# Shaping a nanobody against a bacterial DUF4426 protein

A lone glutamate stands out among the lysines and hydrophobic side chains of this site, on a bacterial DUF4426 domain-containing protein. The binder was a 118-residue nanobody, numbered sequentially along its chain. Every structure, and every gain, loss or tie in binding, was computed rather than measured.

Target sequence, possibly one domain of the protein: MNTSRILCFLFLCMYSKVTPAAQYLDHGEHRIHYTTFSSMIIPPDVAKAHNIVRSEQRVILNLSVLKLDQSIPVLISGHVTNLLNQRFKLTFNEVVESDALYYLAHHQALEHDTLRYDILVKLTTDEAVPIKFLRRYD

Starting nanobody: QVQLQESGGGLVQAGGSLRLSCAASGSISSNNLRGWYRQAPGKEREFVAAISILRVTYYADSVKGRFTISRDNAKNTVYLQMNSLKPEDTAVYYCAVLDEDRPDGAYWGQGTQVTVSS

Backbone model:
Amino acid sequence: MNTSRILCFLFLCMYSKVTPAAQYLDHGEHRIHYTTFSSMIIPPDVAKAHNIVRSEQRVILNLSVLKLDQSIPVLISGHVTNLLNQRFKLTFNEVVESDALYYLAHHQALEHDTLRYDILVKLTTDEAVPIKFLRRYD
Amino acid sequence: QVQLQESGGGLVQAGGSLRLSCAASGSISSNNLRGWYRQAPGKEREFVAAISILRVTYYADSVKGRFTISRDNAKNTVYLQMNSLKPEDTAVYYCAVLDEDRPDGAYWGQGTQVTVSS
């Protein structure tokens, strides 16, 4: 068993404890985890493997959906709006590492930005779960 | 402009097997989720199985170990292998596409009848 990708992801989450804003939303038996963090905390080889450009102005959004502690596939769509009211579509890429399934999007942020996220998670039950939150980028 | 065509339904005795197919045509985004659902008379439609673009699968508890979902991305087709069928599996089976470019809805097929006799 090779756990290097899982350990790398878990290691990033642990080391980014001071930077990321991690939250979850419960919807029935589902728990939707979402977190944002700077692309600069990702090791360069991990960023290259996921086609992520590391920069001080690039933010990563990570989502996962669990049901009874099992990651499940979902469809995620959404937008982010910056301080200048510019609205950008988020493209979520599925990532599979051993027993983990999660979704990554990334986008640019302005200096001292306030980012408004509007996310829609479509569950296999055909329910759509809206997730809306703000993040300050200093 | 997505069209879905189910096939492979029919009548089978309990303990038997069926294989459903769902071919899709039209423009589907590369980021999509494919699924099977079923609806018995007088009941609400219920989830059966889903498969992601990277082939991660998820099953309803009632079908785990008996049903297997798979996909052939080159043929834009999803399959449902149904083994050890029970009378409780009798339903109209629908395939669906959850598509990134249609976040407020899904594309549905017209359905195929599966009938399991005792």

Initially, CDR1 touched target Pro73, Val74 and Phe92, while CDR2 stretched from target Lys67 to Glu94 and Val96. CDR3 reached target Lys89 and Lys122, and the framework rested on target Thr124. Each mutant was built on the running best and compared with it.

## CDR2 at the target's glutamate

Following Leu54→Lys/Asp99→Glu, the complex showed essentially unchanged predicted binding. Lys54 kept the leucine's packing on target Glu94 and Val96 and hydrogen-bonded to the Glu94 backbone. In CDR3, Glu99 traded a faint touch on target Leu75 for a backbone hydrogen bond to target Lys122. Binder Asn31 lost its bond to target Phe92, perhaps offsetting these gains, and the starting design remained the running best.

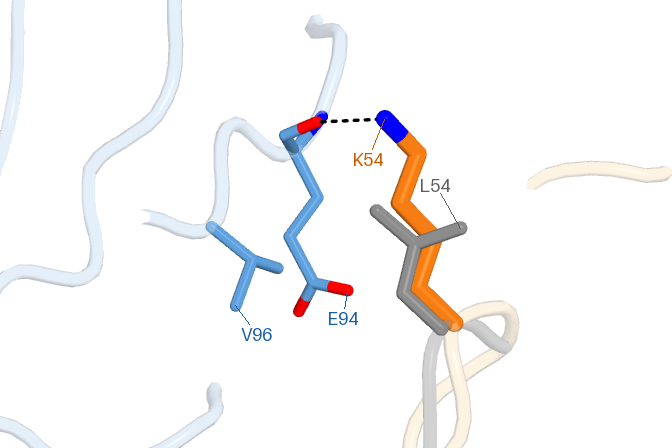
Leu54→Lys beside target Glu94 and Val96, with the old side chain gray, the new one orange and target residues blue. These views use one predicted model apiece and draw its polar contacts as dashes; the text goes by what most predictions agree on, which may be fewer bonds.

Against the target, Ser52→Gly made for a much worse predicted binder. The serine had hydrogen-bonded to target Glu94. Glycine has no hydroxyl to offer, and no reliable pose emerged.

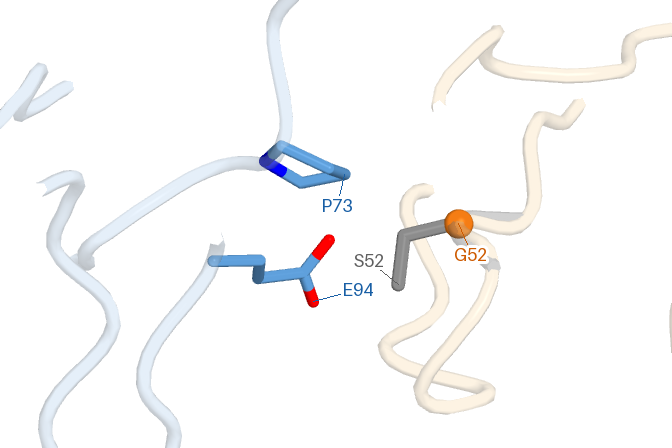
Ser52→Gly overlaid on the earlier pose, near target Pro73 and Glu94.

## The flanking loops, CDR3 and CDR1

With Glu100→Gln, predicted binding was sharply diminished. This CDR3 glutamate had formed a salt bridge with target Lys89, and the mutant could not be placed confidently. Glutamine is similar in size but neutral, which suggests that the charge mattered.

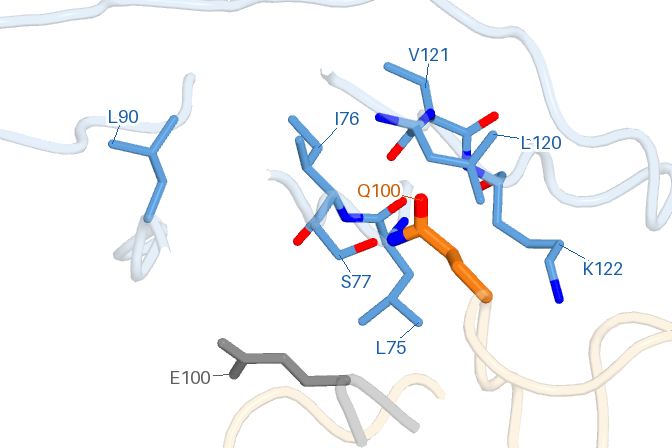
Glu100→Gln overlaid on the earlier pose, near target Leu75, Ile76, Ser77 and Lys122.

Following Leu33→Pro, modelled binding was severely impaired. The CDR1 leucine had packed on target Pro73 and Val74. Proline is shorter and constrains the backbone, either of which could explain why no dependable pose remained.

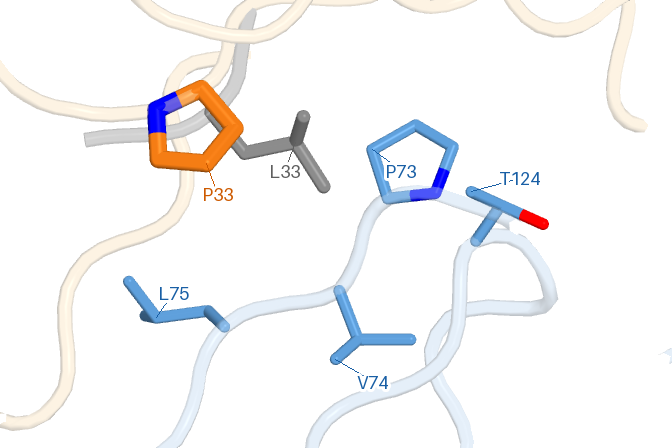
Leu33→Pro overlaid on the earlier pose, near target Pro73, Val74, Leu75 and Thr124.

## The margins of the interface

Ile53→Val/Asp104→Asn made for a better predicted binder and became the running best. Val53, like the isoleucine, only grazed target Glu94, but neighbouring Leu54 gained a backbone hydrogen bond to that residue. In CDR3, Asn104 brushed target Leu120 and Lys122, where the aspartate had made no lasting contact. Neither mutation could be credited alone.

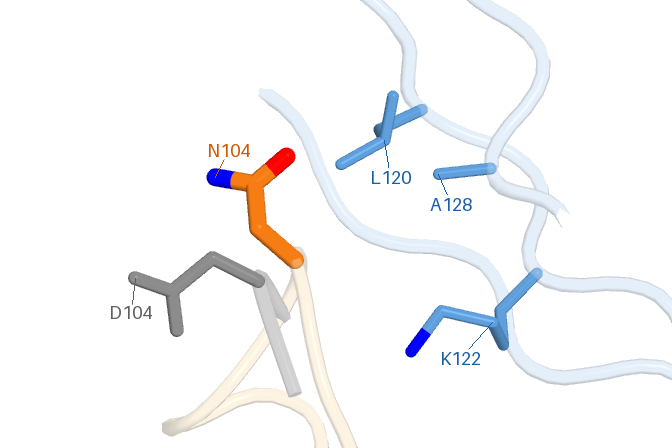
Asp104→Asn with target Leu120, Lys122 and Ala128.

With Arg34→Met, predicted binding was diminished. Neither side chain at this CDR1 position held a steady target contact. Yet binder Leu54 lost its bond to target Glu94, and both Leu54 and Val56 came off target Val96. The arginine may have supported the loops indirectly.

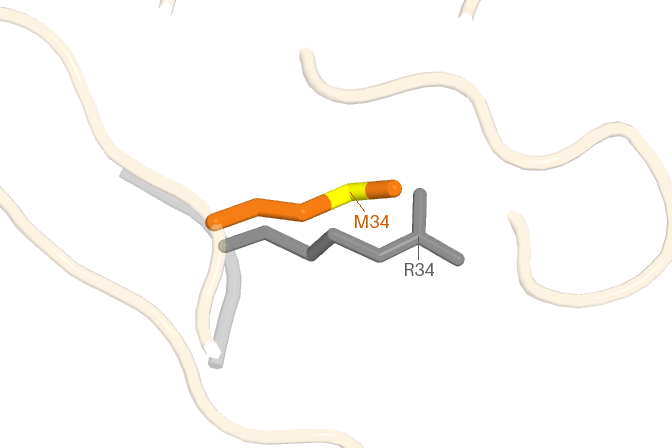
Arg34→Met, with no target residue close enough to draw.

## CDR2 and its neighbours

Following Asn32→Ile/Ser52→Tyr, modelled binding was greatly impaired, and the pose became uncertain. Asn32 in CDR1 had only skimmed target Leu75, whereas Ser52 had bonded to target Glu94. A bulky ring may not fit the serine's place, though the isoleucine could also have contributed.

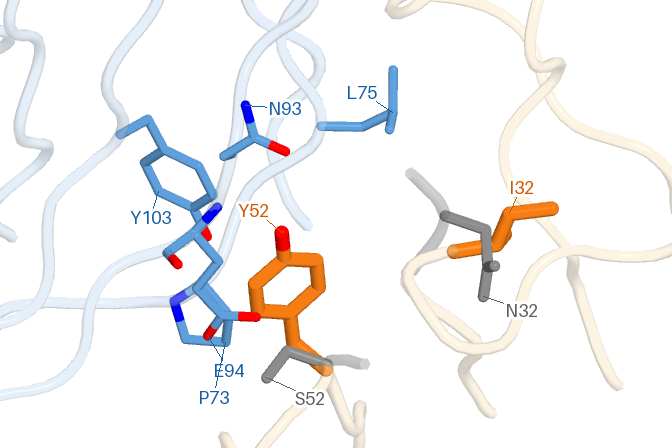
Asn32→Ile/Ser52→Tyr overlaid on the earlier pose, near target Pro73, Leu75, Asn93 and Glu94.

Ser52→Gly, now on the Val53/Asn104 background, made for a far worse predicted binder. This time a pose was found, but glycine merely grazed target Pro73 and Glu94, and the serine's hydrogen bond was gone.

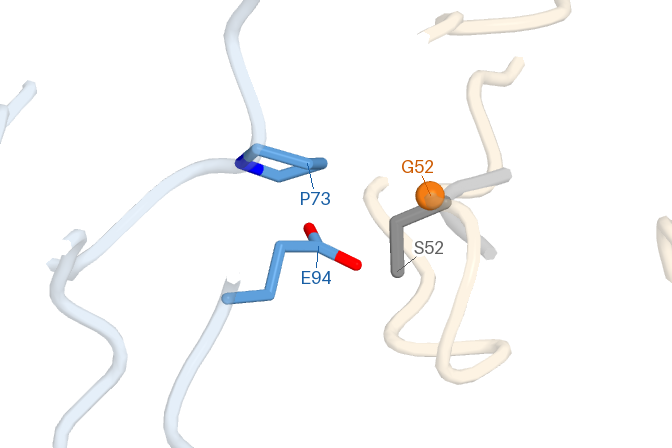
Ser52→Gly beside target Pro73 and Glu94.

With Tyr58→Asp/Asp101→Tyr, predicted binding was enhanced, and this mutant became the running best. Tyr58 in CDR2 had packed on target Gln70, Ile72 and Pro73. Aspartate kept the latter two and formed a salt bridge with target Lys67. In CDR3, position 101 had no steady contact immediately before or after the mutation. The new charge pair was the likelier cause, although it was not tested alone.

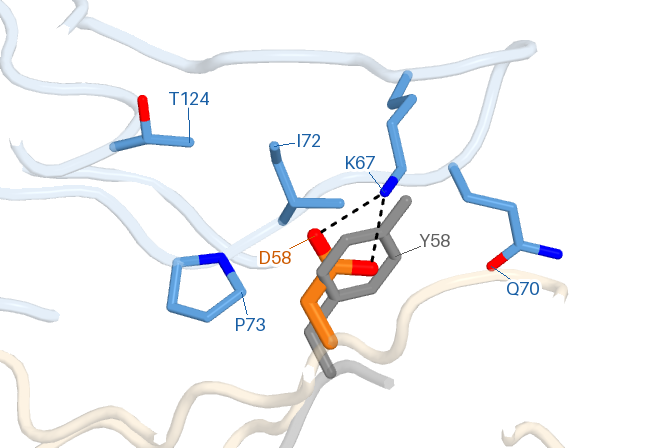
Tyr58→Asp among target Lys67, Gln70, Ile72, Pro73 and Thr124.

## CDR3 among the target's lysines

Following Ala96→Arg/Glu100→Arg, modelled binding was heavily impaired. Arg96, replacing an alanine with no steady contact, paired with target Asp126 but brought positive charge close to target Lys122. Arg100 lay on target Leu75, and the bridge to target Lys89 was lost. The pose shifted, and binder Leu98 and Asp99 let go of Lys122, consistent with repulsion from the target's lysines.

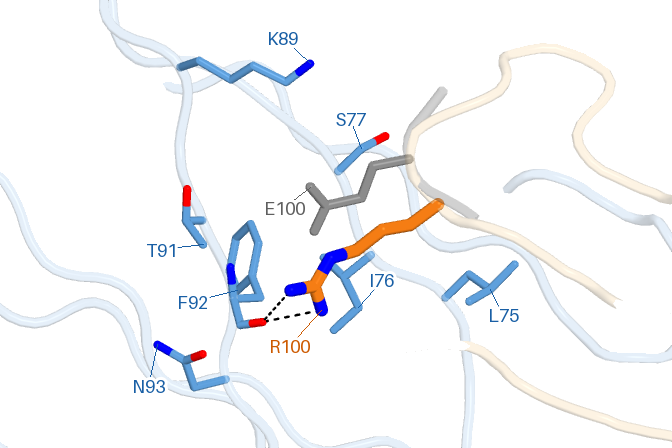
Glu100→Arg with target Leu75, Lys89 and their neighbours.

Leu33→Ile/Glu100→His made for a much worse predicted binder. Ile33 kept the packing on target Pro73 and Val74 and added Leu75. His100 also settled on Leu75, giving up the bridge to target Lys89. That loss was the more plausible cause, though the mutations were not separated.

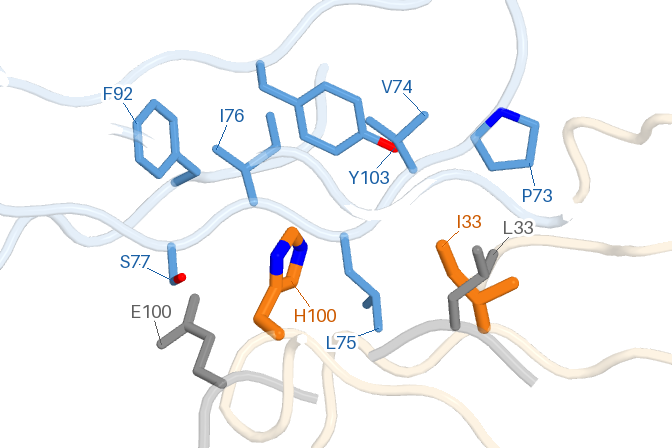
Leu33→Ile/Glu100→His near target Pro73, Val74, Leu75 and Phe92.

## Across the CDR2 and CDR3 contacts

With Leu54→Phe, predicted binding was diminished. The ring still packed on target Glu94 but lost the leucine's backbone bond to it and the contact with target Val96. Since lysine had kept that packing earlier, a flexible aliphatic chain may fit this strand better than a rigid ring.

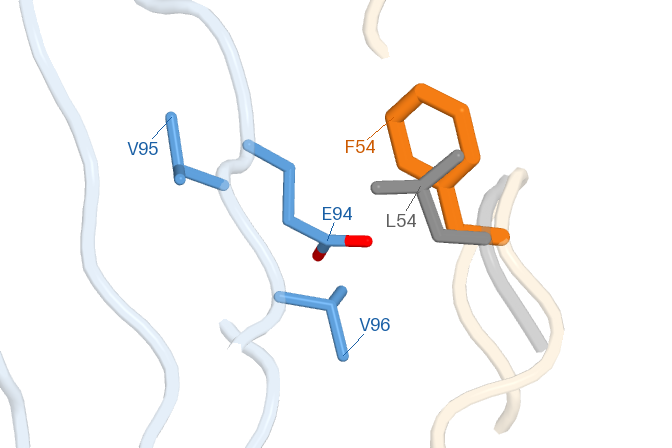
Leu54→Phe against target Glu94, Val95 and Val96.

Following Asn32→Val/Glu100→Leu, modelled binding was badly impaired, with no trustworthy pose. Asn32 had only a faint contact with target Leu75 to lose, while leucine could not replace the salt bridge to target Lys89. The result matched the other replacements of Glu100, without clearing the valine.

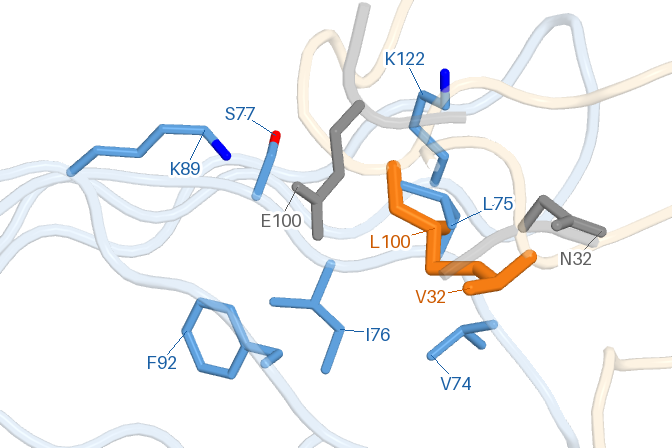
Asn32→Val/Glu100→Leu overlaid on the earlier pose, near target Leu75, Lys89 and Lys122.

Ser52→Tyr alone made for a far worse predicted binder. The small side chain that had bonded to target Glu94 became a large one, and again no convincing pose emerged. Tyrosine was thus sufficient to do the damage here, probably by crowding.

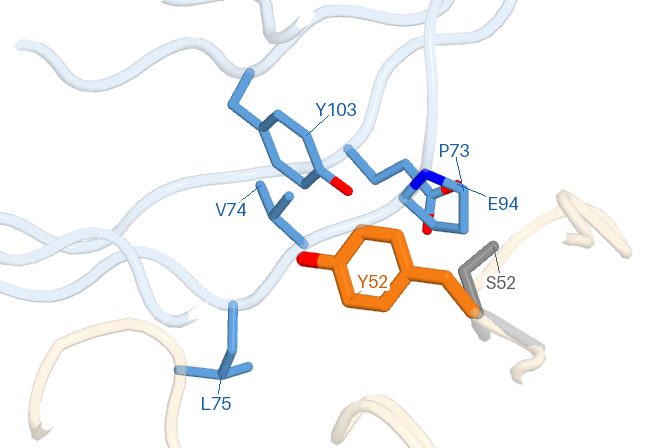
Ser52→Tyr overlaid on the earlier pose, near target Pro73, Val74, Leu75 and Glu94.

With Pro103→Lys/Asn104→Gln, predicted binding was greatly diminished, and the nanobody could not be placed reliably. Pro103 had lightly touched target Ser77, Leu120 and Lys122, and Asn104 only Leu120. Such faint contacts explain little. Losing proline's rigidity or adding positive charge near Lys122 may have unsettled CDR3.

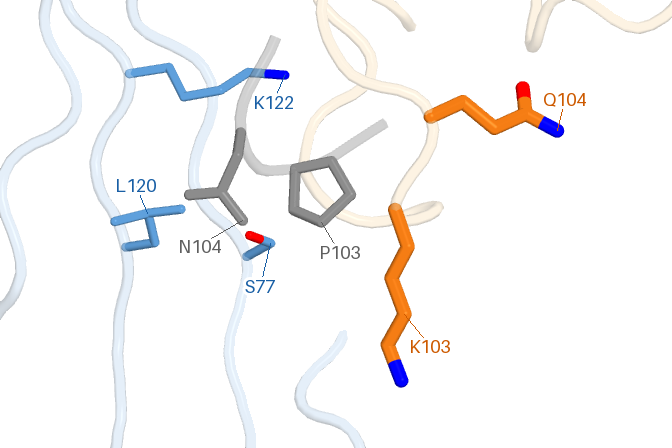
Pro103→Lys/Asn104→Gln overlaid on the earlier pose, near target Ser77, Leu120 and Lys122.

Following Ser52→Gly, now with Asp58 and Tyr101 present, the complex showed improved predicted binding, and the mutation was kept. Glycine again gave up the hydrogen bond and only grazed target Pro73 and Glu94. However, binder Val53 gained a backbone bond to Glu94, Leu54 packed on target Val95, and framework Tyr37 bonded to the backbone of target Thr125. Binder Asp58 left Pro73, and Asp99 lost its bond to target Lys122. The changed background may have let CDR2 resettle, but the contacts did not fully explain the reversal.

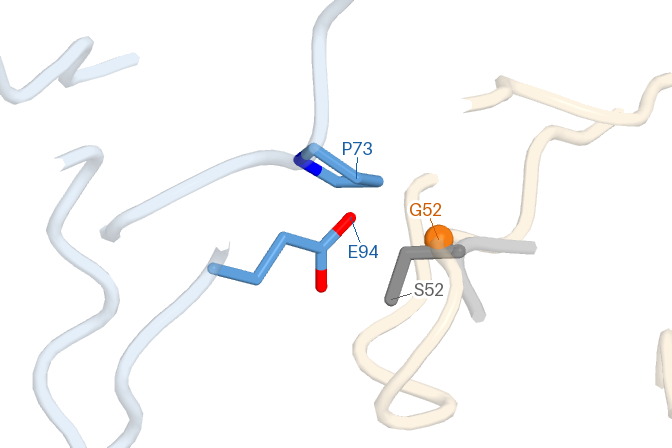
Ser52→Gly with target Pro73 and Glu94 alongside.

## The assembled interface

The best design overall carried Ser52→Gly/Ile53→Val/Tyr58→Asp/Asp101→Tyr/Asp104→Asn. It was predicted to bind far better than the start, with a confidently modelled interface.

Final nanobody: QVQLQESGGGLVQAGGSLRLSCAASGSISSNNLRGWYRQAPGKEREFVAAIGVLRVTDYADSVKGRFTISRDNAKNTVYLQMNSLKPEDTAVYYCAVLDEYRPNGAYWGQGTQVTVSS

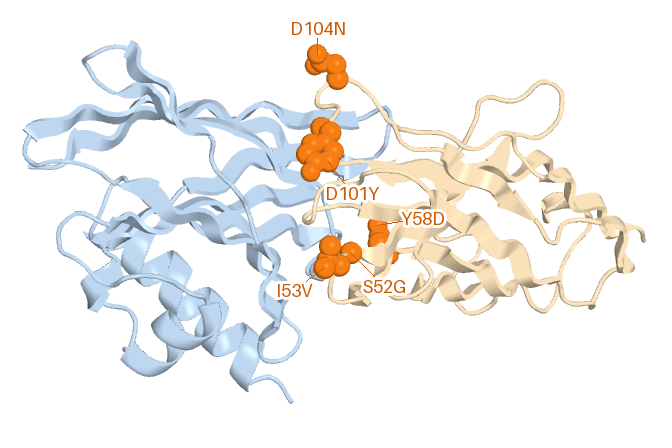
The final complex, with the target pale blue, the binder pale orange and the mutated side chains as orange spheres.

For this target, the predictions favor acidic side chains facing its lysines: binder Glu100 at Lys89 and, less certainly, Asp58 at Lys67. They favor aliphatic packing from binder Leu33 on target Pro73 and Val74, and from Leu54 along target Glu94 to Val96. Backbone hydrogen bonds tied CDR2 to target Glu94 and CDR3 to target Lys122, while binder Tyr37, Phe47, Leu98 and Trp108 covered target Thr124 and Thr125.

Binder position 52 is best kept small, with glycine favored only in the background containing Asp58 and Tyr101. The predictions argue against aromatic rings at binder positions 52 and 54, proline at 33, methionine in place of Arg34 and any loss of the charge at 100. More tentatively, they also discourage adding positive charge to CDR3 near the target's lysines.